The target is a thioredoxin family protein from the Terrabacteria group, possibly a single domain of it.

Target sequence: MDVLLLTQNDCGFCTQAKELLARLSGEYGFSVSTLDLNSTGGQALAMCGGVLFPPGIFLDGEPFSYGRPSERKLRREIERRLRSVQGDAHAIP

Starting antibody Fv, with heavy (H:) and light (L:) chains each numbered sequentially: VH: EVQLVESGGGLVQPGGSLRLSCAASGFTFSDYAMTWVRQAPGKGLEWVSVIWFGTGAKYADSVKGRFTISRHNSKNTLFLQMNSLRAEDTAVYYCARLDYERMSLVWGQGTTVTVSS VL: DIQMTQSPSSLSASVGDRVTITCRASQSINNALNWYQQKPGKAPKLLIFAADQLETGAPSRFSGSGSGTDFTLTISSLQPEDFATYYCQQYIRPDNLTFGQGTKLEIK

A model of the two together, with the target as the first chain:
Amino acid sequence: MDVLLLTQNDCGFCTQAKELLARLSGEYGFSVSTLDLNSTGGQALAMCGGVLFPPGIFLDGEPFSYGRPSERKLRREIERRLRSVQGDAHAIP
Amino acid sequence: EVQLVESGGGLVQPGGSLRLSCAASGFTFSDYAMTWVRQAPGKGLEWVSVIWFGTGAKYADSVKGRFTISRHNSKNTLFLQMNSLRAEDTAVYYCARLDYERMSLVWGQGTTVTVSS
Amino acid sequence: DIQMTQSPSSLSASVGDRVTITCRASQSINNALNWYQQKPGKAPKLLIFAADQLETGAPSRFSGSGSGTDFTLTISSLQPEDFATYYCQQYIRPDNLTFGQGTKLEIK
């Protein structure tokens, strides 16, 4: 599972999201990358994903959330995706 | 203190053009998406357009092809170029910043556009 | 597009009354709903955000509730300064914000 954080400087929710994702990455073993929202690539992704409020969180390239991060919603979705992968490992992928 | 001050409203004939400006201060302008919302006399609020942090923009169907939102980040200014104006475009036009702490709009005071023969 | 329908369009009430204004979204918007108060000649003012969070400085007689498609703004004891028009606004689609048509509240 790959997580992309779309972020800006001087953004309190972006700082919260970085810290939250770092902790969850250590717990669940997914990868996290960041992209500057003001960069050309960040602008394109923000428009395509409808991210008008930093930060943007993308899971496996799919927009998940924007603005204030939610640990509860993130944990639920991460666990859902990892259970799905584990279920596929018991079934023929 | 966040301030948004609109200007450029006035009386214009149908088919005419007008450019609205919004001077922003009290925040890092380039970090925020910006929007225009209008209100016809005695009517409700209608979203007009949004611009991302650079040049990406989206428009309400009622203005698409006639209005162009733009921004000059180094001058802290938002613009709305309005072409092919119609009587139904008569409204107070509000500049607004998208606020990510409340997921809401921070409003300017508005500028009045009247489209009349 | 997500259509927001407010009810009623207008109402008259007396000082001290409990007033309820409703807003319905054409599809689920979770709790992504704001309420604005607008007085004549003024810009709208944020009153409630995230469906049920009172904005700093707003009077405690205002409250919001609901999630999904059905939302309510309540004034527990109407005051003369509450004469205004109230708008709901969804932000689940922040690149296509839509507002309810407004509810004009008149004080008897």
């Amino acid at each position: 599972m790959d997580v992309l954080l779309l972020t800006q400087n001087d953004c309190g929710f972006c700082t919260q999201a970085k810290e939250l994702l770092a902790r969850l990455s250590g717990e669940y073993g997914f990868s996290v990358s960041t992209l500057d929202l003001n960069s050309t690539g960040g602008q394109a992704l923000a428009m395509c994903g409808g991210v008008l409020f930093p930060p943007g969180i993308f899971l496996d390239g799919e927009p998940f959330s924007y603005g204030r991060p939610s640990e509860r919603k993130l944990r639920r979705e991460i666990e859902r995706r990892l259970r799905s992968v584990q279920g596929d490992a018991h079934a023929i992928p | 203190e966040v301030q948004l001050v609109e200007s450029g409203g006035g009386l214009v004939q149908p088919g005419g053009s007008l450019r609205l400006s919004c001077a922003a201060s009290g925040f890092t302008f380039s970090d925020y998406a910006m929007t225009w919302v209008r209100q016809a006399p005695g009517k409700g609020l209608e979203w007009v357009s949004v611009i991302w942090f650079g040049t990406g923009a989206k428009y309400a169907d009622s203005v698409k092809g006639r209005f162009t939102i733009s921004r000059h980040n180094s001058k802290n200014t938002l613009f709305l170029q309005m072409n092919s104006l119609r009587a139904e475009d008569t409204a107070v036009y509000y500049c607004a910043r998208l606020d990510y702490e409340r997921m809401s709009l921070v409003w300017g005071q508005g500028t009045t556009v009247t489209v009349s023969s | 597009d997500i259509q927001m329908t407010q009810s009623p369009s207008s109402l008259s009430a007396s000082v001290g009354d409990r007033v309820t204004i409703t807003c319905r979204a054409s599809q689920s918007i979770n709790n992504a709903l704001n309420w604005y108060q607008q007085k004549p000649g003024k810009a709208p003012k944020l009153l409630i955000f995230a469906a049920d969070q009172l904005e700093t400085g707003a009077p405690s007689r205002f409250s919001g509730s609901g999630s999904g498609t059905d939302f309510t703004l309540t004034i527990s004891s109407l005051q003369p300064e509450d004469f205004a028009t109230y708008y709901c606004q969804q932000y689940i689609r922040p690149d296509n914000l839509t507002f309810g048509q407004g509810t004009k509240l008149e004080i008897k």

All structures and binding effects here are computed rather than measured, and may be mistaken.

The first trial combines H:D31->N and H:Y32->F in CDR-H1, and predicted affinity is much lower than for the starting design. H:D31 hydrogen-bonds to the target's Q8 and N38 (target residues carry no prefix), while H:Y32 has no steady contact. The variant has no reliable pose, and this pair alone cannot show which mutation is responsible.

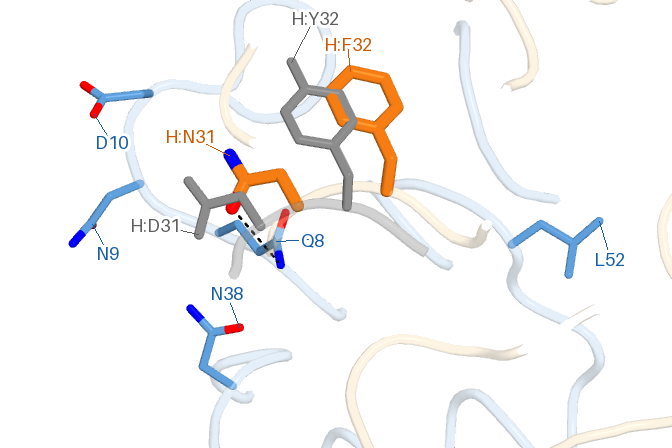
H:D31->N and H:Y32->F near target Q8, D10 and N38, with old side chains gray, new ones orange and target residues blue. Here and below, any dashes link polar atoms that lie close in one sampled model; the text follows the consensus of the predictions, so the two can differ.

Pairing H:W52->I in CDR-H2 with H:L98->Y in CDR-H3 is predicted to diminish binding sharply. The tryptophan lies against A46, M47 and L52 and hydrogen-bonds to the backbone of V51, while the leucine meets L52 and F53. One mutation shrinks a hydrophobic side chain and the other enlarges one, and either could spoil the fit around L52.

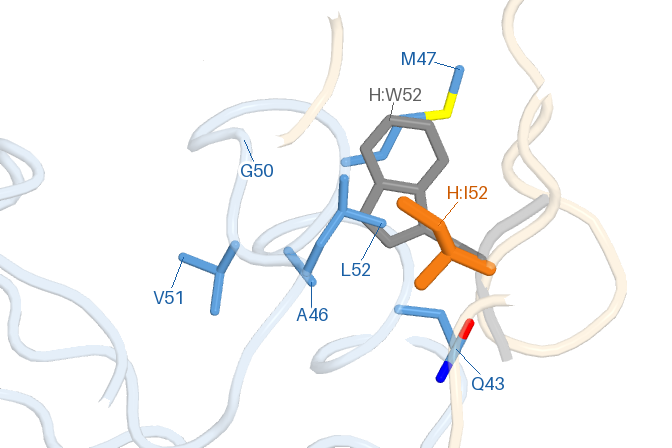
H:W52->I, laid onto the earlier pose, with target A46, M47, V51 and L52.

With H:Y32->F alone, predicted affinity is again much lower, so losing this hydroxyl could account for the first trial. Target contacts do not explain the effect, although the tyrosine may help hold the antibody's loops in shape.

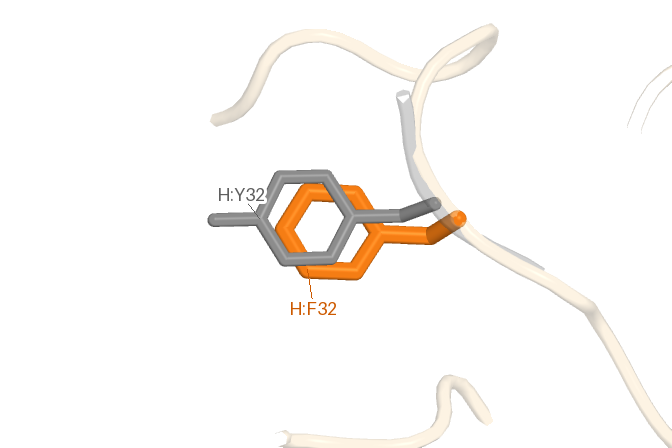
H:Y32->F, with no target residue close enough to draw.

The next trial, L:I92->V in CDR-L3, lowers predicted affinity. The isoleucine hydrogen-bonds to Y66 through its backbone, which valine shares, yet the complex can no longer be modelled with confidence. The extra carbon may help position the loop.

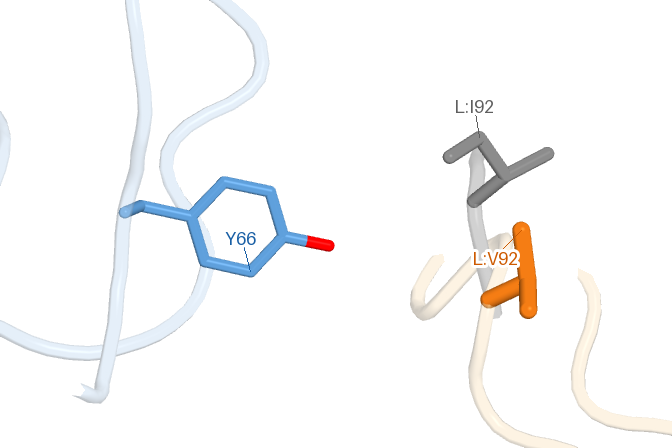
L:I92->V beside target Y66.

H:W52->Q is predicted to diminish binding greatly. Glutamine can donate a hydrogen bond, as the indole does to V51, but has no broad ring to cover A46, M47 and L52. No convincing pose emerges, suggesting that a donor alone is insufficient here.

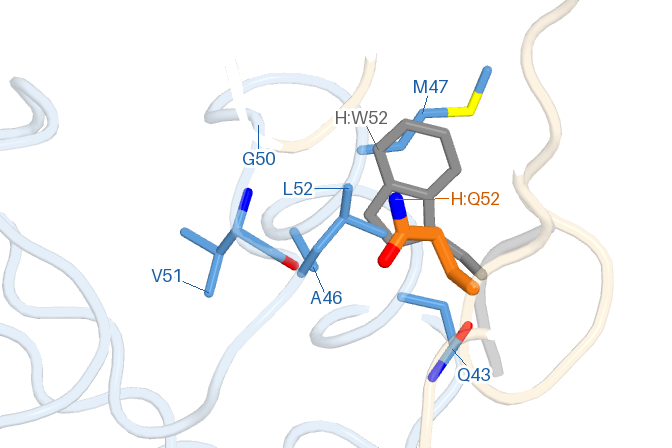
H:W52->Q, laid onto the earlier pose, with target A46, M47, V51 and L52.

When H:S30->R and H:D99->K are introduced together, predicted affinity falls steeply. The original residues only graze N38 and F53, respectively, and the variant's placement is uncertain. Long, positively charged side chains might disturb CDR-H1 or CDR-H3, but the contacts offer no clear cause.

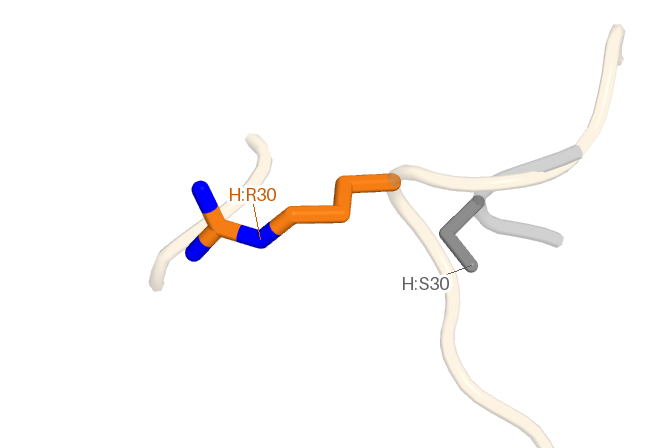
H:S30->R, with no target residue within drawing range.

For H:F53->Y in CDR-H2, predicted affinity is far lower. The phenylalanine rests against L37 and Q43, and the tyrosine variant finds no dependable pose. A plausible reading is that the site lacks room for a hydroxyl at the ring's far end.

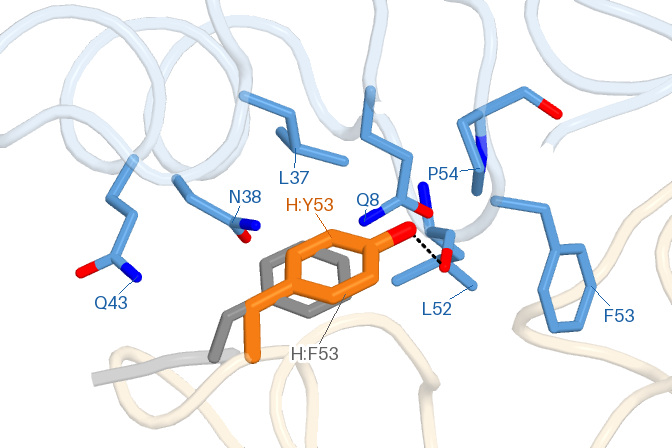
H:F53->Y among target Q8, L37, N38 and Q43.

Combining H:F53->M with H:M103->Y is also predicted to diminish binding severely. The first removes the ring beside L37 and Q43. The second puts a rigid ring in CDR-H3, where flexible methionine fits against the target's F53, Y66 and G67. Either could explain why the pose becomes unreliable, and the starting design remains the running best.

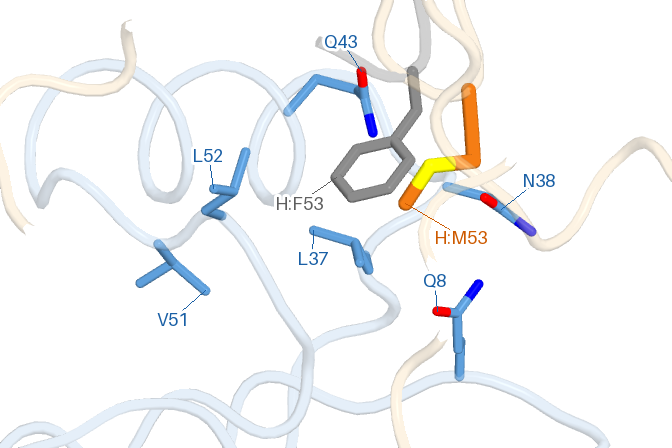
H:F53->M near target L37, N38 and Q43.

H:F53->H together with H:G54->A is predicted to boost binding greatly, and this design becomes the running best. Histidine keeps the packing against L37 and Q43 and adds hydrogen bonds to N38 and Q43, while alanine preserves the glycine's backbone bond to Q43. Elsewhere, H:M103 gains contact with F13 and R68, and L:P94 with G50, as H:A33 and H:V50 lose touch with L52.

A compact polar ring seems to suit this amide-lined site, offering hydrogen bonds without tyrosine's length. Alanine may also stiffen the loop, so the credit belongs to the pair.

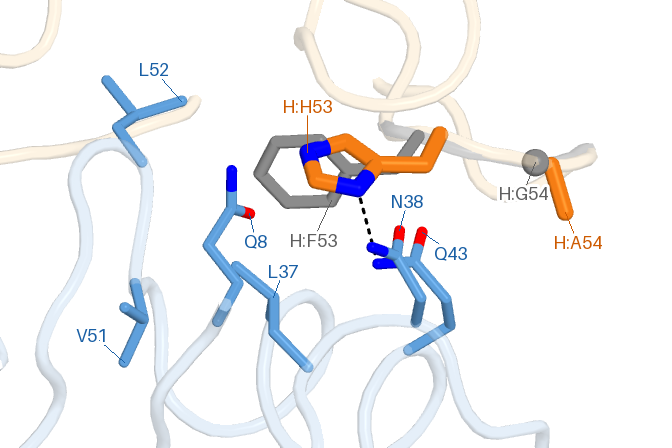
H:F53->H and H:G54->A with target L37, N38 and Q43.

On this new background, H:A57->M with H:D99->N gives a much lower predicted affinity. The original residues merely brush M47 and F53, respectively, so the contacts say little about why the pose becomes uncertain. Both trials that replace H:D99 fare badly, hinting at a structural role, but each includes another mutation.

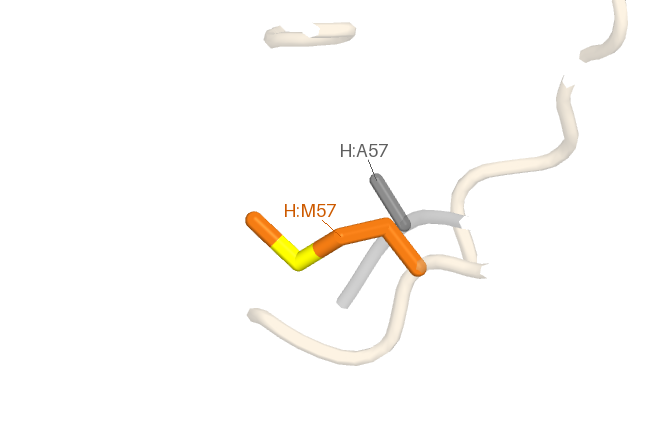
H:A57->M, with no target residue near enough to show.

Predicted affinity is lower with H:Y100->P in CDR-H3. Proline still packs against the target's F53 and P54, as tyrosine does, but the hydrogen bonds from H:H53 to N38 and from L:I92 to Y66 disappear. Its constrained backbone may shift how the whole antibody sits.

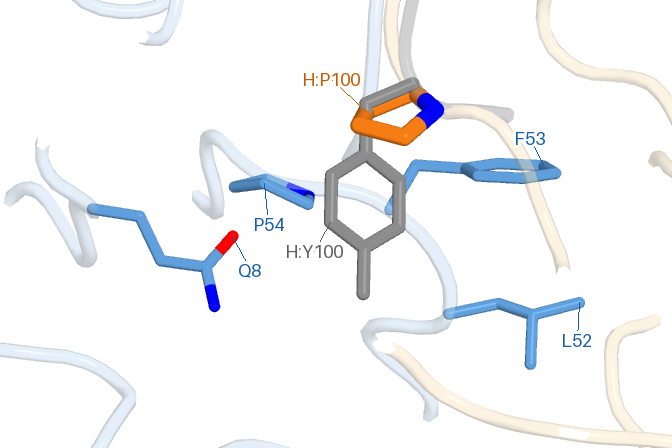
H:Y100->P beside target F53 and P54.

H:S104->F, also in CDR-H3, is predicted to diminish binding. Serine lightly touches the target's F53, whereas phenylalanine makes no lasting contact. H:W52 and H:A54 gain contacts, but H:H53 loses its bond to N38, H:L98 leaves F53 and H:M103 leaves F13. The added bulk appears to rearrange the interface without contributing to it.

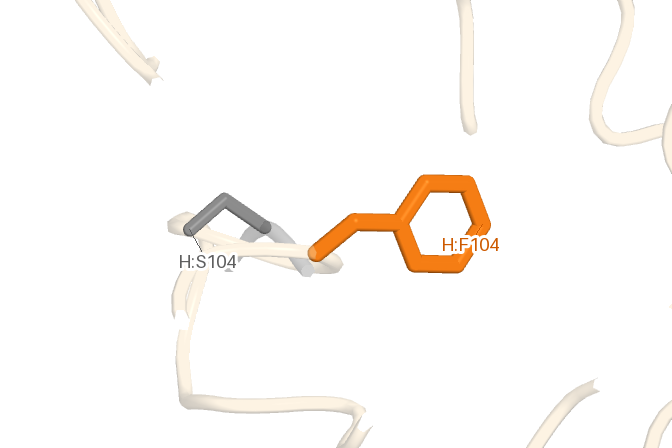
H:S104->F, with the old binder laid onto the new pose and no target residue close enough to draw.

After H:Y100->E, predicted affinity is far lower, and no trustworthy pose remains. Tyrosine and proline both present nonpolar rings to F53 and P54. Glutamate instead brings a charge that is costly to bury, which may explain why it fares worse than proline.

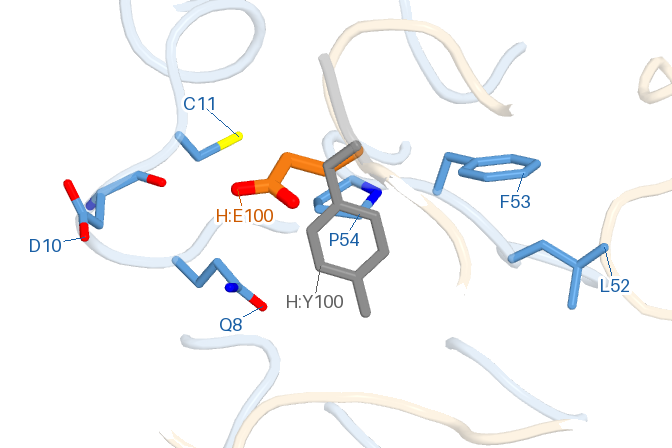
H:Y100->E, laid onto the earlier pose, near target D10, F53 and P54.

A trial of H:S104->V with L:P94->L is predicted to diminish binding substantially. The serine lies at the fringe of the interface, while the CDR-L3 proline nestles against G50 and L52. Valine may crowd one loop, or leucine may loosen the other, but without a credible pose the two effects cannot be separated.

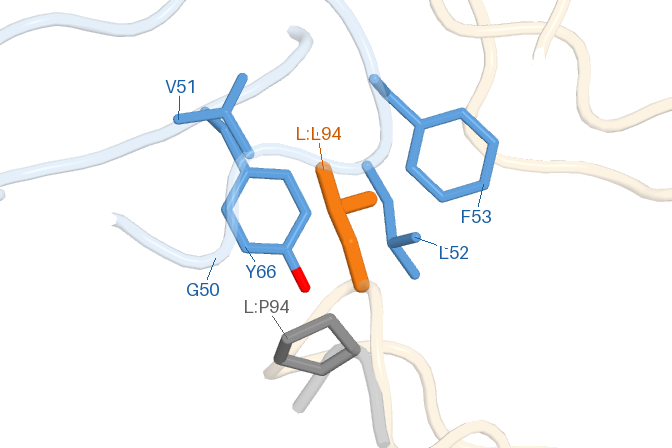
L:P94->L, laid onto the earlier pose, with target G50, L52 and Y66.

Changing L:N30->S and L:Y91->F together leaves predicted affinity much lower. The asparagine, in CDR-L1, makes only glancing contact with K73. The tyrosine packs against F53 and bonds to Y66 through its backbone. Phenylalanine could in principle do both, so the contacts do not explain why the pose becomes doubtful.

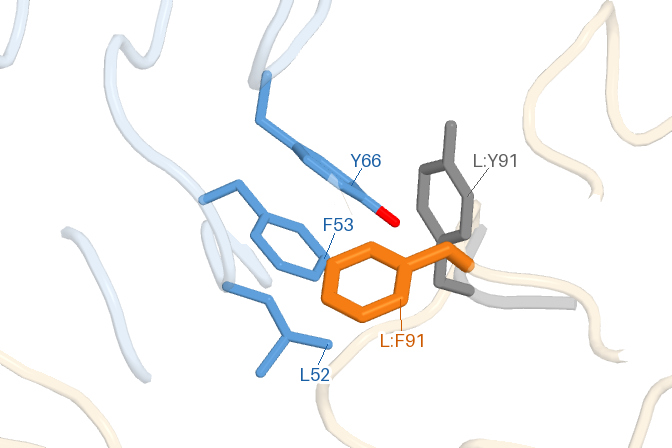
L:Y91->F with target L52, F53 and Y66.

With H:D31->I and H:G56->N, predicted affinity drops sharply. Aspartate bonds to Q8 and N38, and glycine sits just within reach of M47. The variant docks differently, with isoleucine against L4 and asparagine bonded to the backbone of C48. Isoleucine's side chain cannot hydrogen-bond, and replacing glycine may strain CDR-H2, so either could displace the antibody.

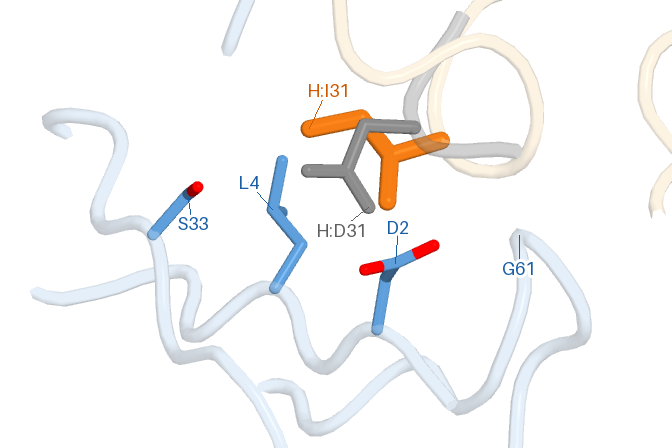
H:D31->I with target D2, L4, S33 and G61, the old binder laid onto the new pose.

Predicted affinity is higher with H:D31->N alone, and this mutation joins the running best. Asparagine keeps the backbone bond to Q8 and the hydrogen bond to N38. Meanwhile H:V50 regains L52, H:M103 exchanges R68 for Y66, L:P94 exchanges G50 for F53, and L:L97 loses L52. A neutral amide may be easier to bury here than a carboxylate. The result also points to H:Y32->F as the liability in the first trial, although the background differs.

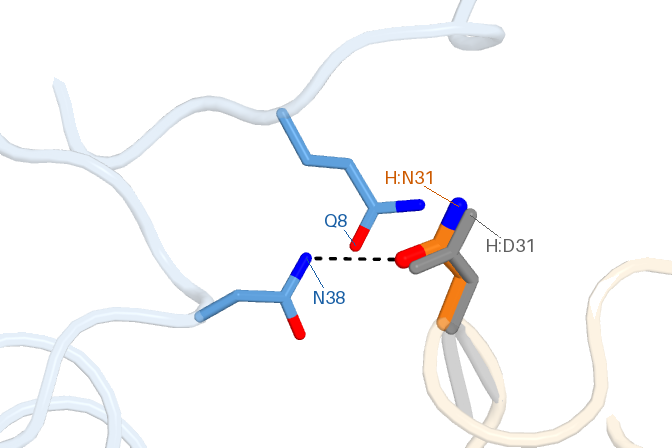
H:D31->N beside target Q8 and N38.

On its own, H:W52->I is predicted to diminish binding heavily. Isoleucine is hydrophobic, but cannot bond to V51 and is probably too small to span A46, M47 and L52. Like the glutamine variant, it has no reliable pose, suggesting that this site needs tryptophan's combination of a broad surface and a donor.

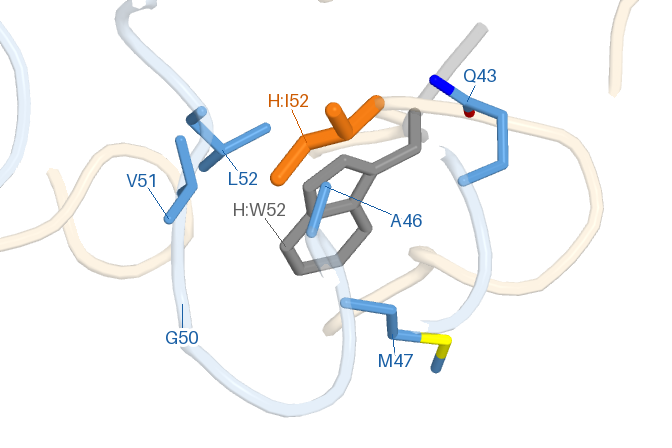
H:W52->I, laid onto the earlier pose, with target A46, M47, V51 and L52.

The best design overall carries H:D31->N, H:F53->H and H:G54->A. Its predicted affinity is much higher than that of the starting design, and its interface is modelled with confidence.

Final sequence: VH: EVQLVESGGGLVQPGGSLRLSCAASGFTFSNYAMTWVRQAPGKGLEWVSVIWHATGAKYADSVKGRFTISRHNSKNTLFLQMNSLRAEDTAVYYCARLDYERMSLVWGQGTTVTVSS VL: DIQMTQSPSSLSASVGDRVTITCRASQSINNALNWYQQKPGKAPKLLIFAADQLETGAPSRFSGSGSGTDFTLTISSLQPEDFATYYCQQYIRPDNLTFGQGTKLEIK

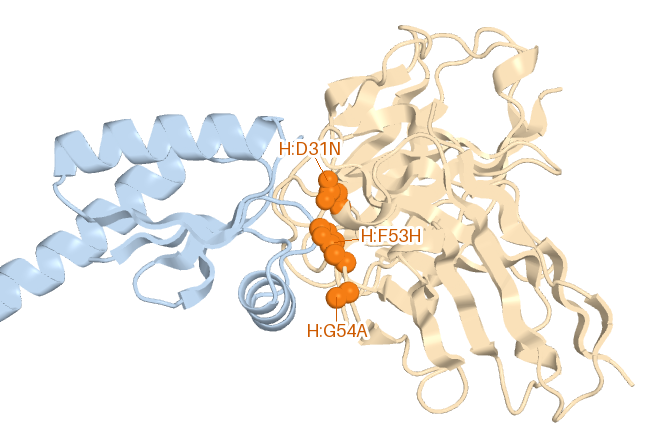
The final complex, with the target pale blue, the binder pale orange and side chains that differ from the start as orange spheres.

Against this target, the predictions favor a hydrophobic center bordered by neutral hydrogen-bonding groups. The center covers the target's L52, F53 and P54, using tryptophan at H:52, a nonpolar surface at H:100 (tyrosine among those tried), and the packing of H:V50, H:L98, H:M103 and L:P94. On one side, Q8, N38 and Q43 are best met by asparagine at H:31 and the histidine and alanine pair at H:53 and H:54. On the other, the backbones of L:Y91 and L:I92 hold Y66.

The predictions disfavor a smaller side chain at H:52 or L:92, tyrosine at H:53, proline or especially glutamate at H:100, and a bulky ring at H:104. They also favor keeping H:Y32, which matters even without a steady contact with the target.